Reviewing a nanobody against the Microvirga nucleoside diphosphate kinase regulator

This site on the nucleoside diphosphate kinase regulator from Microvirga posed a problem of mixed chemistry. Its largely helical surface sets small alanines and serines beside a tyrosine, aliphatic side chains and several arginines, so a binder has to cover nonpolar patches without leaving buried polar groups unpaired.

Target sequence: MRENHDLPTISSTDYARLAGIATSGMRYRRIPSTARLLSGELRRARVVHASELPDDVVSMHSTVEFTDGITDRVRRATLVYPGEEDGGSGRISVLSPLGAALIGMAVGQSMRWHSATHGWRTLRVIRVVSEKERREPS

Starting nanobody: QVQLAESGGGLVQPGGSLRLSCSASGGFLGFAYVGWYRQAPGKQRELVASILLLIVEKTNYADSVKGRFTISRDNVEKRVYLEMNNLKPEDTAVYYCNAITADGSYWGQGTQVTVSS

In silico complex, binder last:
Amino acid sequence: MRENHDLPTISSTDYARLAGIATSGMRYRRIPSTARLLSGELRRARVVHASELPDDVVSMHSTVEFTDGITDRVRRATLVYPGEEDGGSGRISVLSPLGAALIGMAVGQSMRWHSATHGWRTLRVIRVVSEKERREPS
Amino acid sequence: QVQLAESGGGLVQPGGSLRLSCSASGGFLGFAYVGWYRQAPGKQRELVASILLLIVEKTNYADSVKGRFTISRDNVEKRVYLEMNNLKPEDTAVYYCNAITADGSYWGQGTQVTVSS
């Protein structure tokens, strides 16, 4: 039986592109284990039209404030597609353990994620700013 | 570019059934999502049913149609269907197929469904 609580919510357009990345990552040797993680999240996801995606849900190119469960510090990063990373800009690939866990989370949600160096930890989303909101006058 | 065509709409009495079909000009190879949406006059377009294809085959339905409508795919005929049973006047709308690849989102022109005595 599928649990409705804590399911990622993903737009249909993000889902389609992410599904392509996950299937390519499993076949080509970029990062096969993280491609499996992303595929697992996509299997669980509630998929909605982009216009129905809540503003407080992490989507592609969202800037997210979160805690990763390793320290007490709030981290800030932008969730990006593979190849859009910039080591100095705080960009997290969706094809990483943390990025695959972040996609589709809502503000206030927590979930378990596996850090390679620290084992299982609890990720918590504090704030989400979409790409559109970052470009609007504030 | 992908072109979608819906068919199977029409006039039907309450309690009746219709089967909508969505076809894509190059087939559905590489599609991750197909959704059926509807829009009644003066209302916002709403999701009716969707099917995920690429990672896992998984269906989803609006509460208003659960138990009455079924979305499915036919890999041989390269079509996605919406089986609509026990139709009600509230189901009257233009029904649209939306299909999505990694590269784009595509919509059909719509097919009218009218449920009337």
């Amino acid at each position: 039986m599928r649990e409705n609580h804590d399911l990622p919510t993903i737009s249909s357009t993000d889902y389609a592109r992410l599904a392509g990345i996950a299937t390519s990552g499993m076949r080509y040797r970029r990062i096969p284990s993280t491609a499996r993680l992303l595929s697992g999240e996509l299997r669980r996801a509630r998929v909605v039209h982009a216009s129905e995606l809540p503003d407080d849900v992490v989507s592609m190119h969202s800037t997210v404030e979160f805690t990763d469960g390793i320290t007490d510090r709030v981290r800030r990063a932008t969730l990006v597609y593979p190849g859009e990373e910039d080591g100095g800009s705080g960009r997290i690939s969706v094809l990483s353990p943390l990025g695959a866990a972040l996609i589709g989370m809502a503000v206030g949600q927590s979930m378990r994620w596996h850090s390679a160096t620290h084992g299982w930890r609890t990720l918590r989303v504090i704030r989400v700013v979409s790409e559109k909101e970052r470009r609007e006058p504030s | 570019q992908v072109q979608l065509a819906e068919s199977g709409g029409g006039l039907v009495q309450p309690g009746g059934s219709l089967r909508l079909s969505c076809s894509a000009s190059g087939g559905f190879l590489g599609f991750a999502y197909v959704g059926w949406y509807r829009q009644a006059p003066g209302k916002q377009r709403e999701l009716v049913a969707s099917i995920l294809l690429l990672i896992v085959e998984k269906t989803n339905y609006a509460d208003s149609v659960k138990g009455r409508f079924t979305i499915s795919r036919d890999n041989v005929e390269k079509r996605v269907y919406l089986e609509m049973n026990n139709l009600k006047p509230e189901d009257t709308a233009v029904y649209y197929c939306n299909a999505i690849t990694a590269d784009g989102s595509y919509w059909g022109q719509g097919t009218q469904v009218t449920v009337s005595s």

All structures and binding outcomes described here were computed, and none was measured. Numbering runs sequentially along each chain and follows no antibody scheme. Every swap was made in the binder and compared with the current lead, initially the starting nanobody.

Trial 1 combined I55H with S105T, and predicted binding was much weaker. In CDR2, Ile55 had rested against target Ala19 and Arg43, with a backbone hydrogen bond to the latter, while Ser105 in CDR3 had no stable contact. The variant could not be placed reliably, but a polar ring probably suited this nonpolar packing poorly.

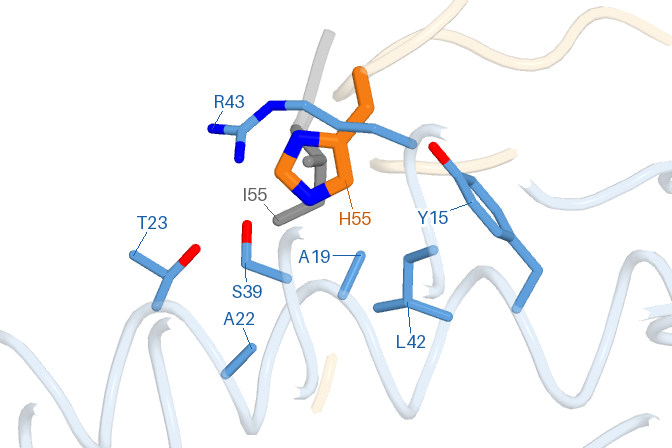
I55H near target Ala19 and Arg43, with the old side chain gray, the new one orange and target residues blue. Dashes in these pictures mark polar contacts in a single prediction; the text follows the consensus of the predictions, so the two can differ.

In trial 2, A32F and I100F made the modelled interface deteriorate sharply. Ala32 in CDR1 had touched target Tyr15 and Ala16, and Ile100 in CDR3 had touched target Ser12 and Ala16. No dependable complex emerged, perhaps because two phenyl rings crowded the same helix.

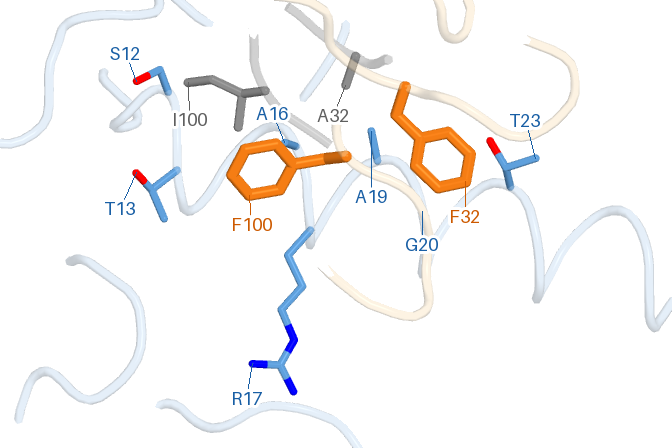
A32F and I100F beside target Ser12, Ala16 and Ala19.

Trial 3, L52V with I100K, was predicted to diminish binding greatly. Binder Leu52 had lain against target Tyr15 and Val47, and the new contacts were uncertain. Burying a lysine's charge against target Ser12 and Ala16 was a plausible cost, though neither swap was isolated.

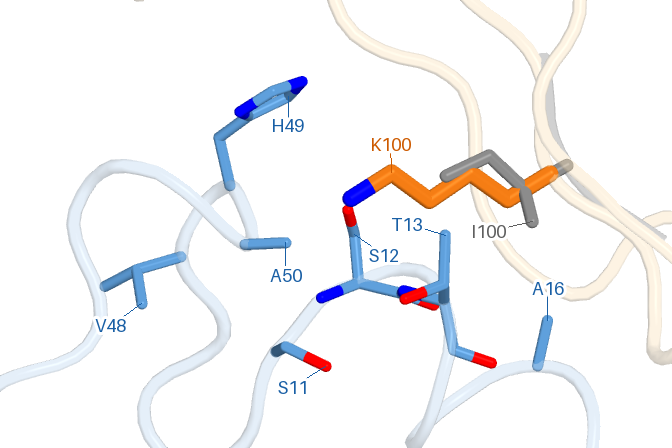
I100K overlaid on the earlier pose, near target Ser12, Thr13 and Ala16.

With L54R and I55H in trial 4, the modelled interaction got much weaker. Both original side chains had covered target Ala19, whose methyl group offers nothing to a charged or polar partner. The variant had no convincing placement, and the repeated histidine obscured the arginine's own effect.

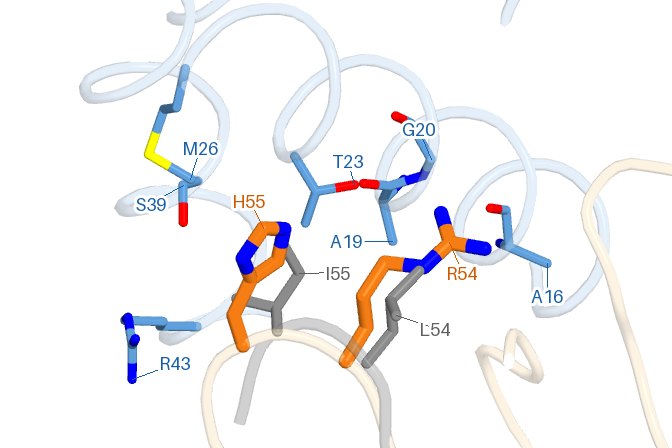
L54R and I55H overlaid on the earlier pose, near target Ala19, Thr23 and Arg43.

Trial 5 paired A102S with S105T and left predicted binding essentially unchanged. Binder Ala102 had grazed target Ala16 and Arg17, whereas the serine settled against Arg17 and the new threonine brushed target Thr13. Target Tyr15 also gained a backbone hydrogen bond from binder Leu53 and packing from binder Ile55. These additions brought no clear benefit, and neither swap was kept. The apparent tolerance of S105T suggested that histidine had been the problem in trial 1.

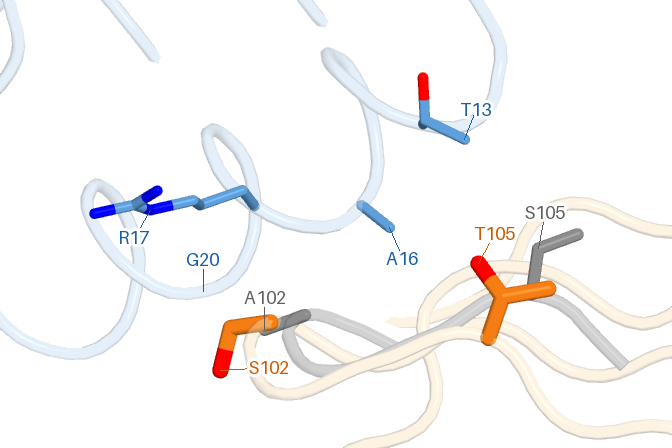
A102S and S105T beside target Thr13, Ala16 and Arg17.

The trial 6 variant, I55P with V56I, was predicted to bind more weakly. Both original residues had leaned on target Arg43, and their replacements could not be located with confidence. Proline restricts the backbone and lacks an amide hydrogen, so it may have disturbed the loop's shape or hydrogen bonding.

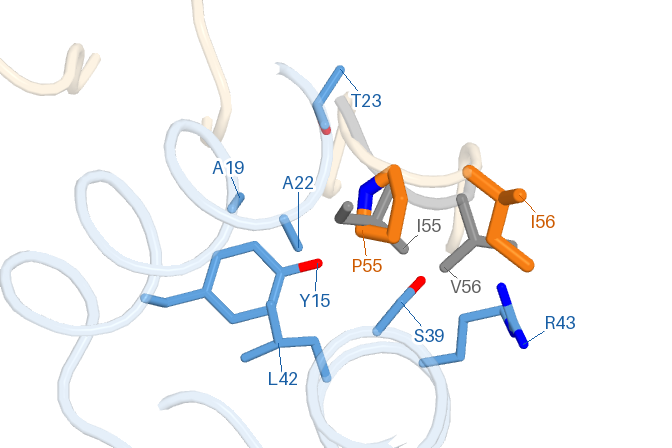
I55P and V56I near target Ala19, Leu42 and Arg43.

Trial 7 introduced A32T and L52D, and the modelled interface deteriorated severely. Both positions had contacted target Tyr15. Although no reliable geometry resulted, a carboxylate was probably a poor substitute for leucine against that ring and target Val47, and threonine may have added crowding.

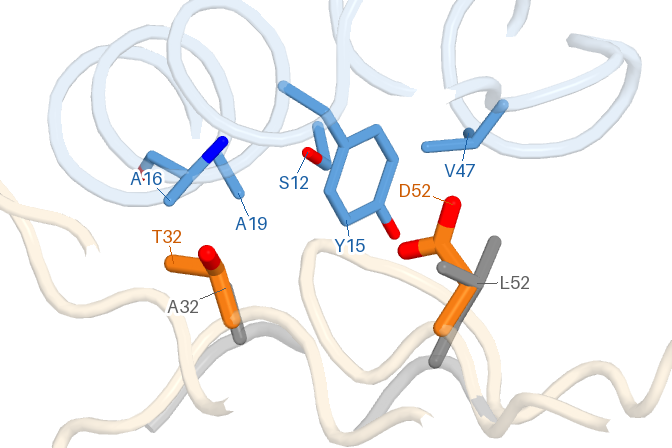
A32T and L52D overlaid on the earlier pose, near target Tyr15, Ala16 and Val47.

Y33H and A102L, in trial 8, were predicted to diminish binding steeply. Binder Tyr33 had covered target Ser12, while binder Ala102 had only skimmed the helix. Lost aromatic packing or added bulk could have been responsible, but the uncertain structure did not distinguish them.

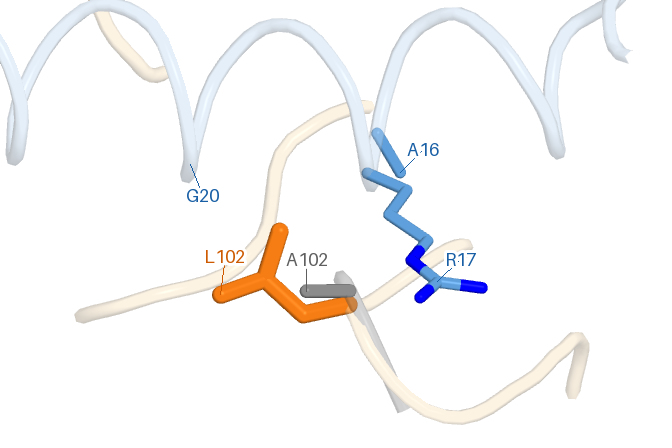
A102L overlaid on the earlier pose, near target Ala16, Arg17 and Gly20.

Trial 9 brought L54E and I100F, with far weaker predicted binding. The new contacts were unresolved. As in earlier trials, the likely liabilities were a charge where leucine had met target Ala19 and a large ring where isoleucine had met target Ser12 and Ala16.

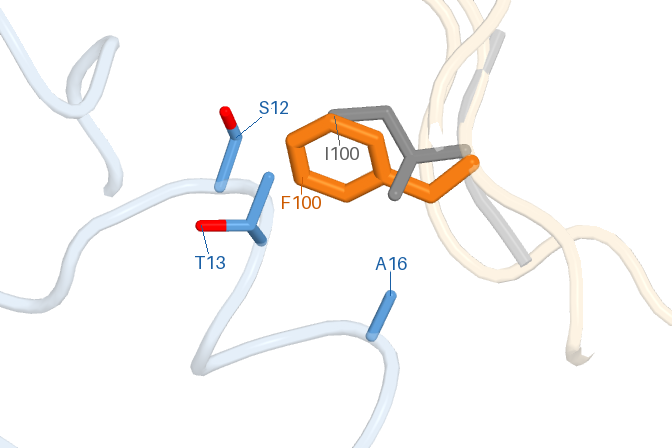
I100F overlaid on the earlier pose, near target Ser12, Thr13 and Ala16.

After Y33V and K58G in trial 10, the modelled interaction got far weaker. Binder Lys58 had hydrogen-bonded to the backbone of target Ala45. No clear arrangement emerged, but glycine has no side chain to reach that far, and valine would offer target Ser12 less surface than tyrosine did.

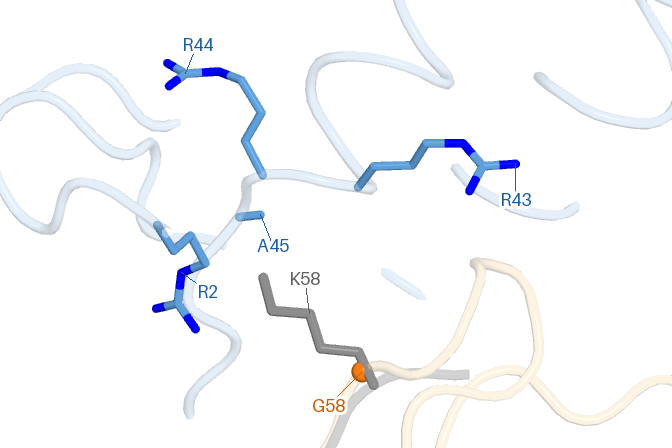
K58G overlaid on the earlier pose, near target Arg43, Arg44 and Ala45.

Trial 11 used Y33Q and K58N, and this variant was also predicted to bind much more weakly. Its placement was doubtful too. Asparagine can donate a hydrogen bond but may have been too short to reach target Ala45, while glutamine removed the ring beside target Ser12.

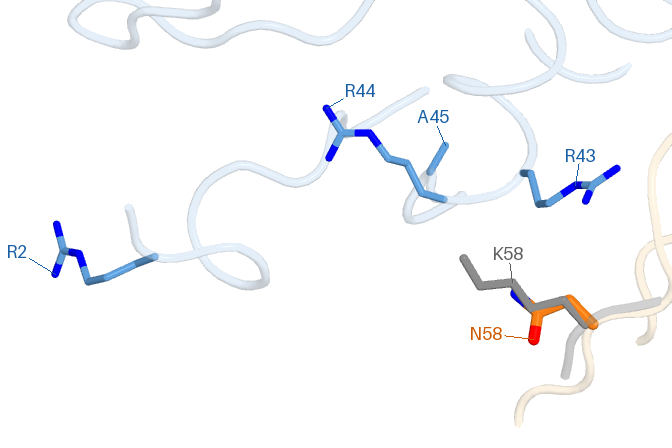
K58N near target Arg43, Arg44 and Ala45.

In trial 12, L52M and V56Y made the modelled interface deteriorate markedly. Compact, branched side chains had met target Tyr15, Val47 and Arg43. A longer methionine and a bulky tyrosine may have fitted less well, though there was no trustworthy structure to confirm it.

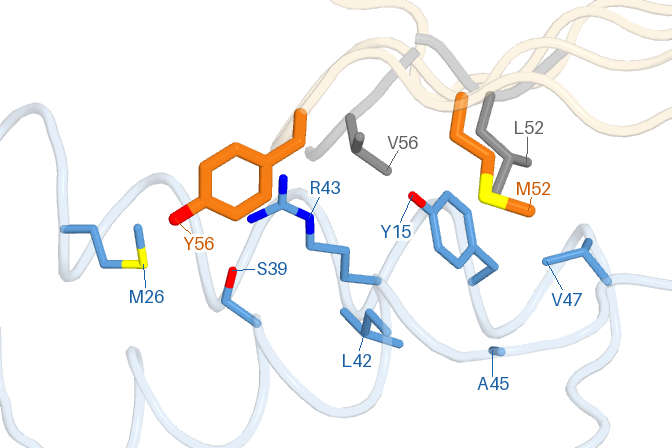
L52M and V56Y beside target Tyr15, Arg43 and Val47.

Trial 13 combined V56T with I100V and was predicted to boost binding. Binder Thr56 only grazed target Arg43, where valine had packed. Binder Val100 stayed against target Ser12 and exchanged target Ala16 for Thr13. A smaller side chain may have sat more comfortably on this helix, consistent with the losses in the phenylalanine and lysine variants, but neither swap could be credited alone. Both were carried forward as the current lead.

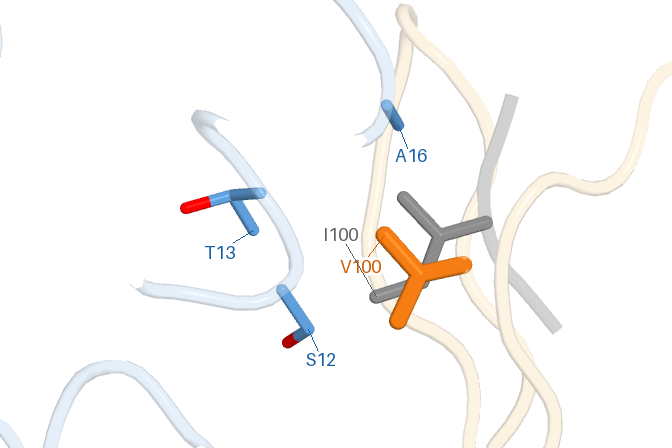
I100V beside target Ser12, Thr13 and Ala16.

Trial 14 added L52V and T56I, and the modelled interface improved. Binder Val52 retained the contacts with target Tyr15 and Val47, and Ile56 restored packing against target Arg43. Binder Leu53 gained a backbone hydrogen bond to target Tyr15 as binder Ile55 lost its bond to Arg43, suggesting that the loop had resettled. This variant became the current lead, and its acceptance of L52V pointed to lysine as the likelier problem in trial 3.

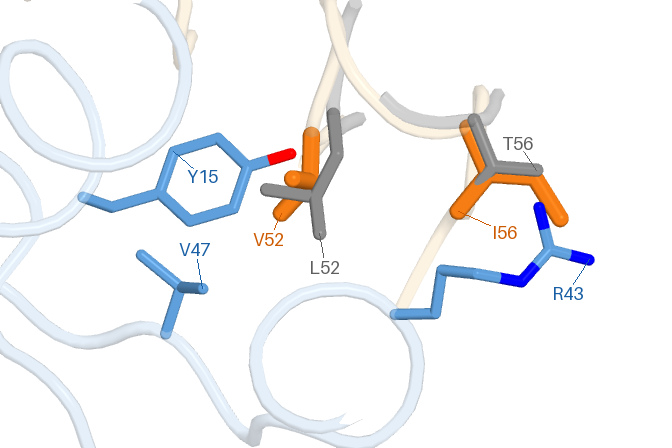
L52V and T56I beside target Tyr15, Arg43 and Val47.

With I55L and I56T in trial 15, the modelled interaction got stronger. In the current lead, Ile55 had lain against target Tyr15, Ala19, Leu42 and Arg43. Leucine kept the last three packing contacts and made backbone hydrogen bonds to both Tyr15 and Arg43, which binder Thr56 touched only lightly. Moving the side-chain branch away from the backbone may have eased that bonding. Both swaps were kept.

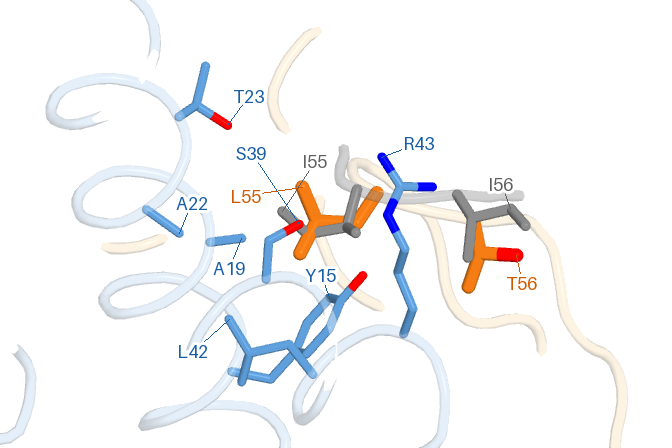
I55L and I56T near target Tyr15, Ala19, Leu42 and Arg43.

The trial 15 design was the best overall, differing from the start by L52V, I55L, V56T and I100V. It was predicted to bind much more tightly than the starting nanobody, although confidence in its interface was only moderate.

Final sequence: QVQLAESGGGLVQPGGSLRLSCSASGGFLGFAYVGWYRQAPGKQRELVASIVLLLTEKTNYADSVKGRFTISRDNVEKRVYLEMNNLKPEDTAVYYCNAVTADGSYWGQGTQVTVSS

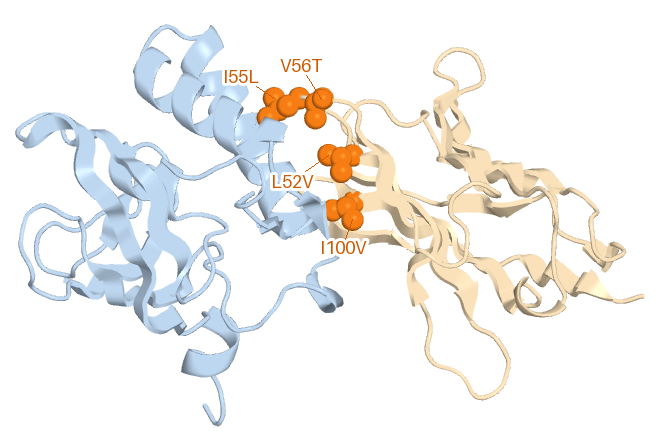
The final complex, with the target pale blue, the binder pale orange and side chains that differ from the start as orange spheres.

The predictions favored an interface carried mainly by aliphatic CDR2 residues: Val52 against target Tyr15 and Val47, Leu54 over target Ala19, and Leu55 across target Ala19, Leu42 and Arg43. Binder Leu53 and Leu55 added backbone hydrogen bonds, and the long binder Lys58 reached the backbone of target Arg43 and Ala45. Binder position 56 seemed less demanding, since threonine and isoleucine each appeared in improved designs.

Around target Ser12, Tyr15 and Ala16, the favored binder residues were a small Ala32, an aromatic Tyr33 and a compact Val100. Target His49 met framework Trp107 in the final model, having met framework Tyr37 at the start. Because swaps came in pairs, the cautions are inferences, but the predictions argued against charge at binder positions 52, 54 and 100, large rings at 32, 56 and 100, histidine or proline at 55, and shortening Tyr33 and Lys58 together.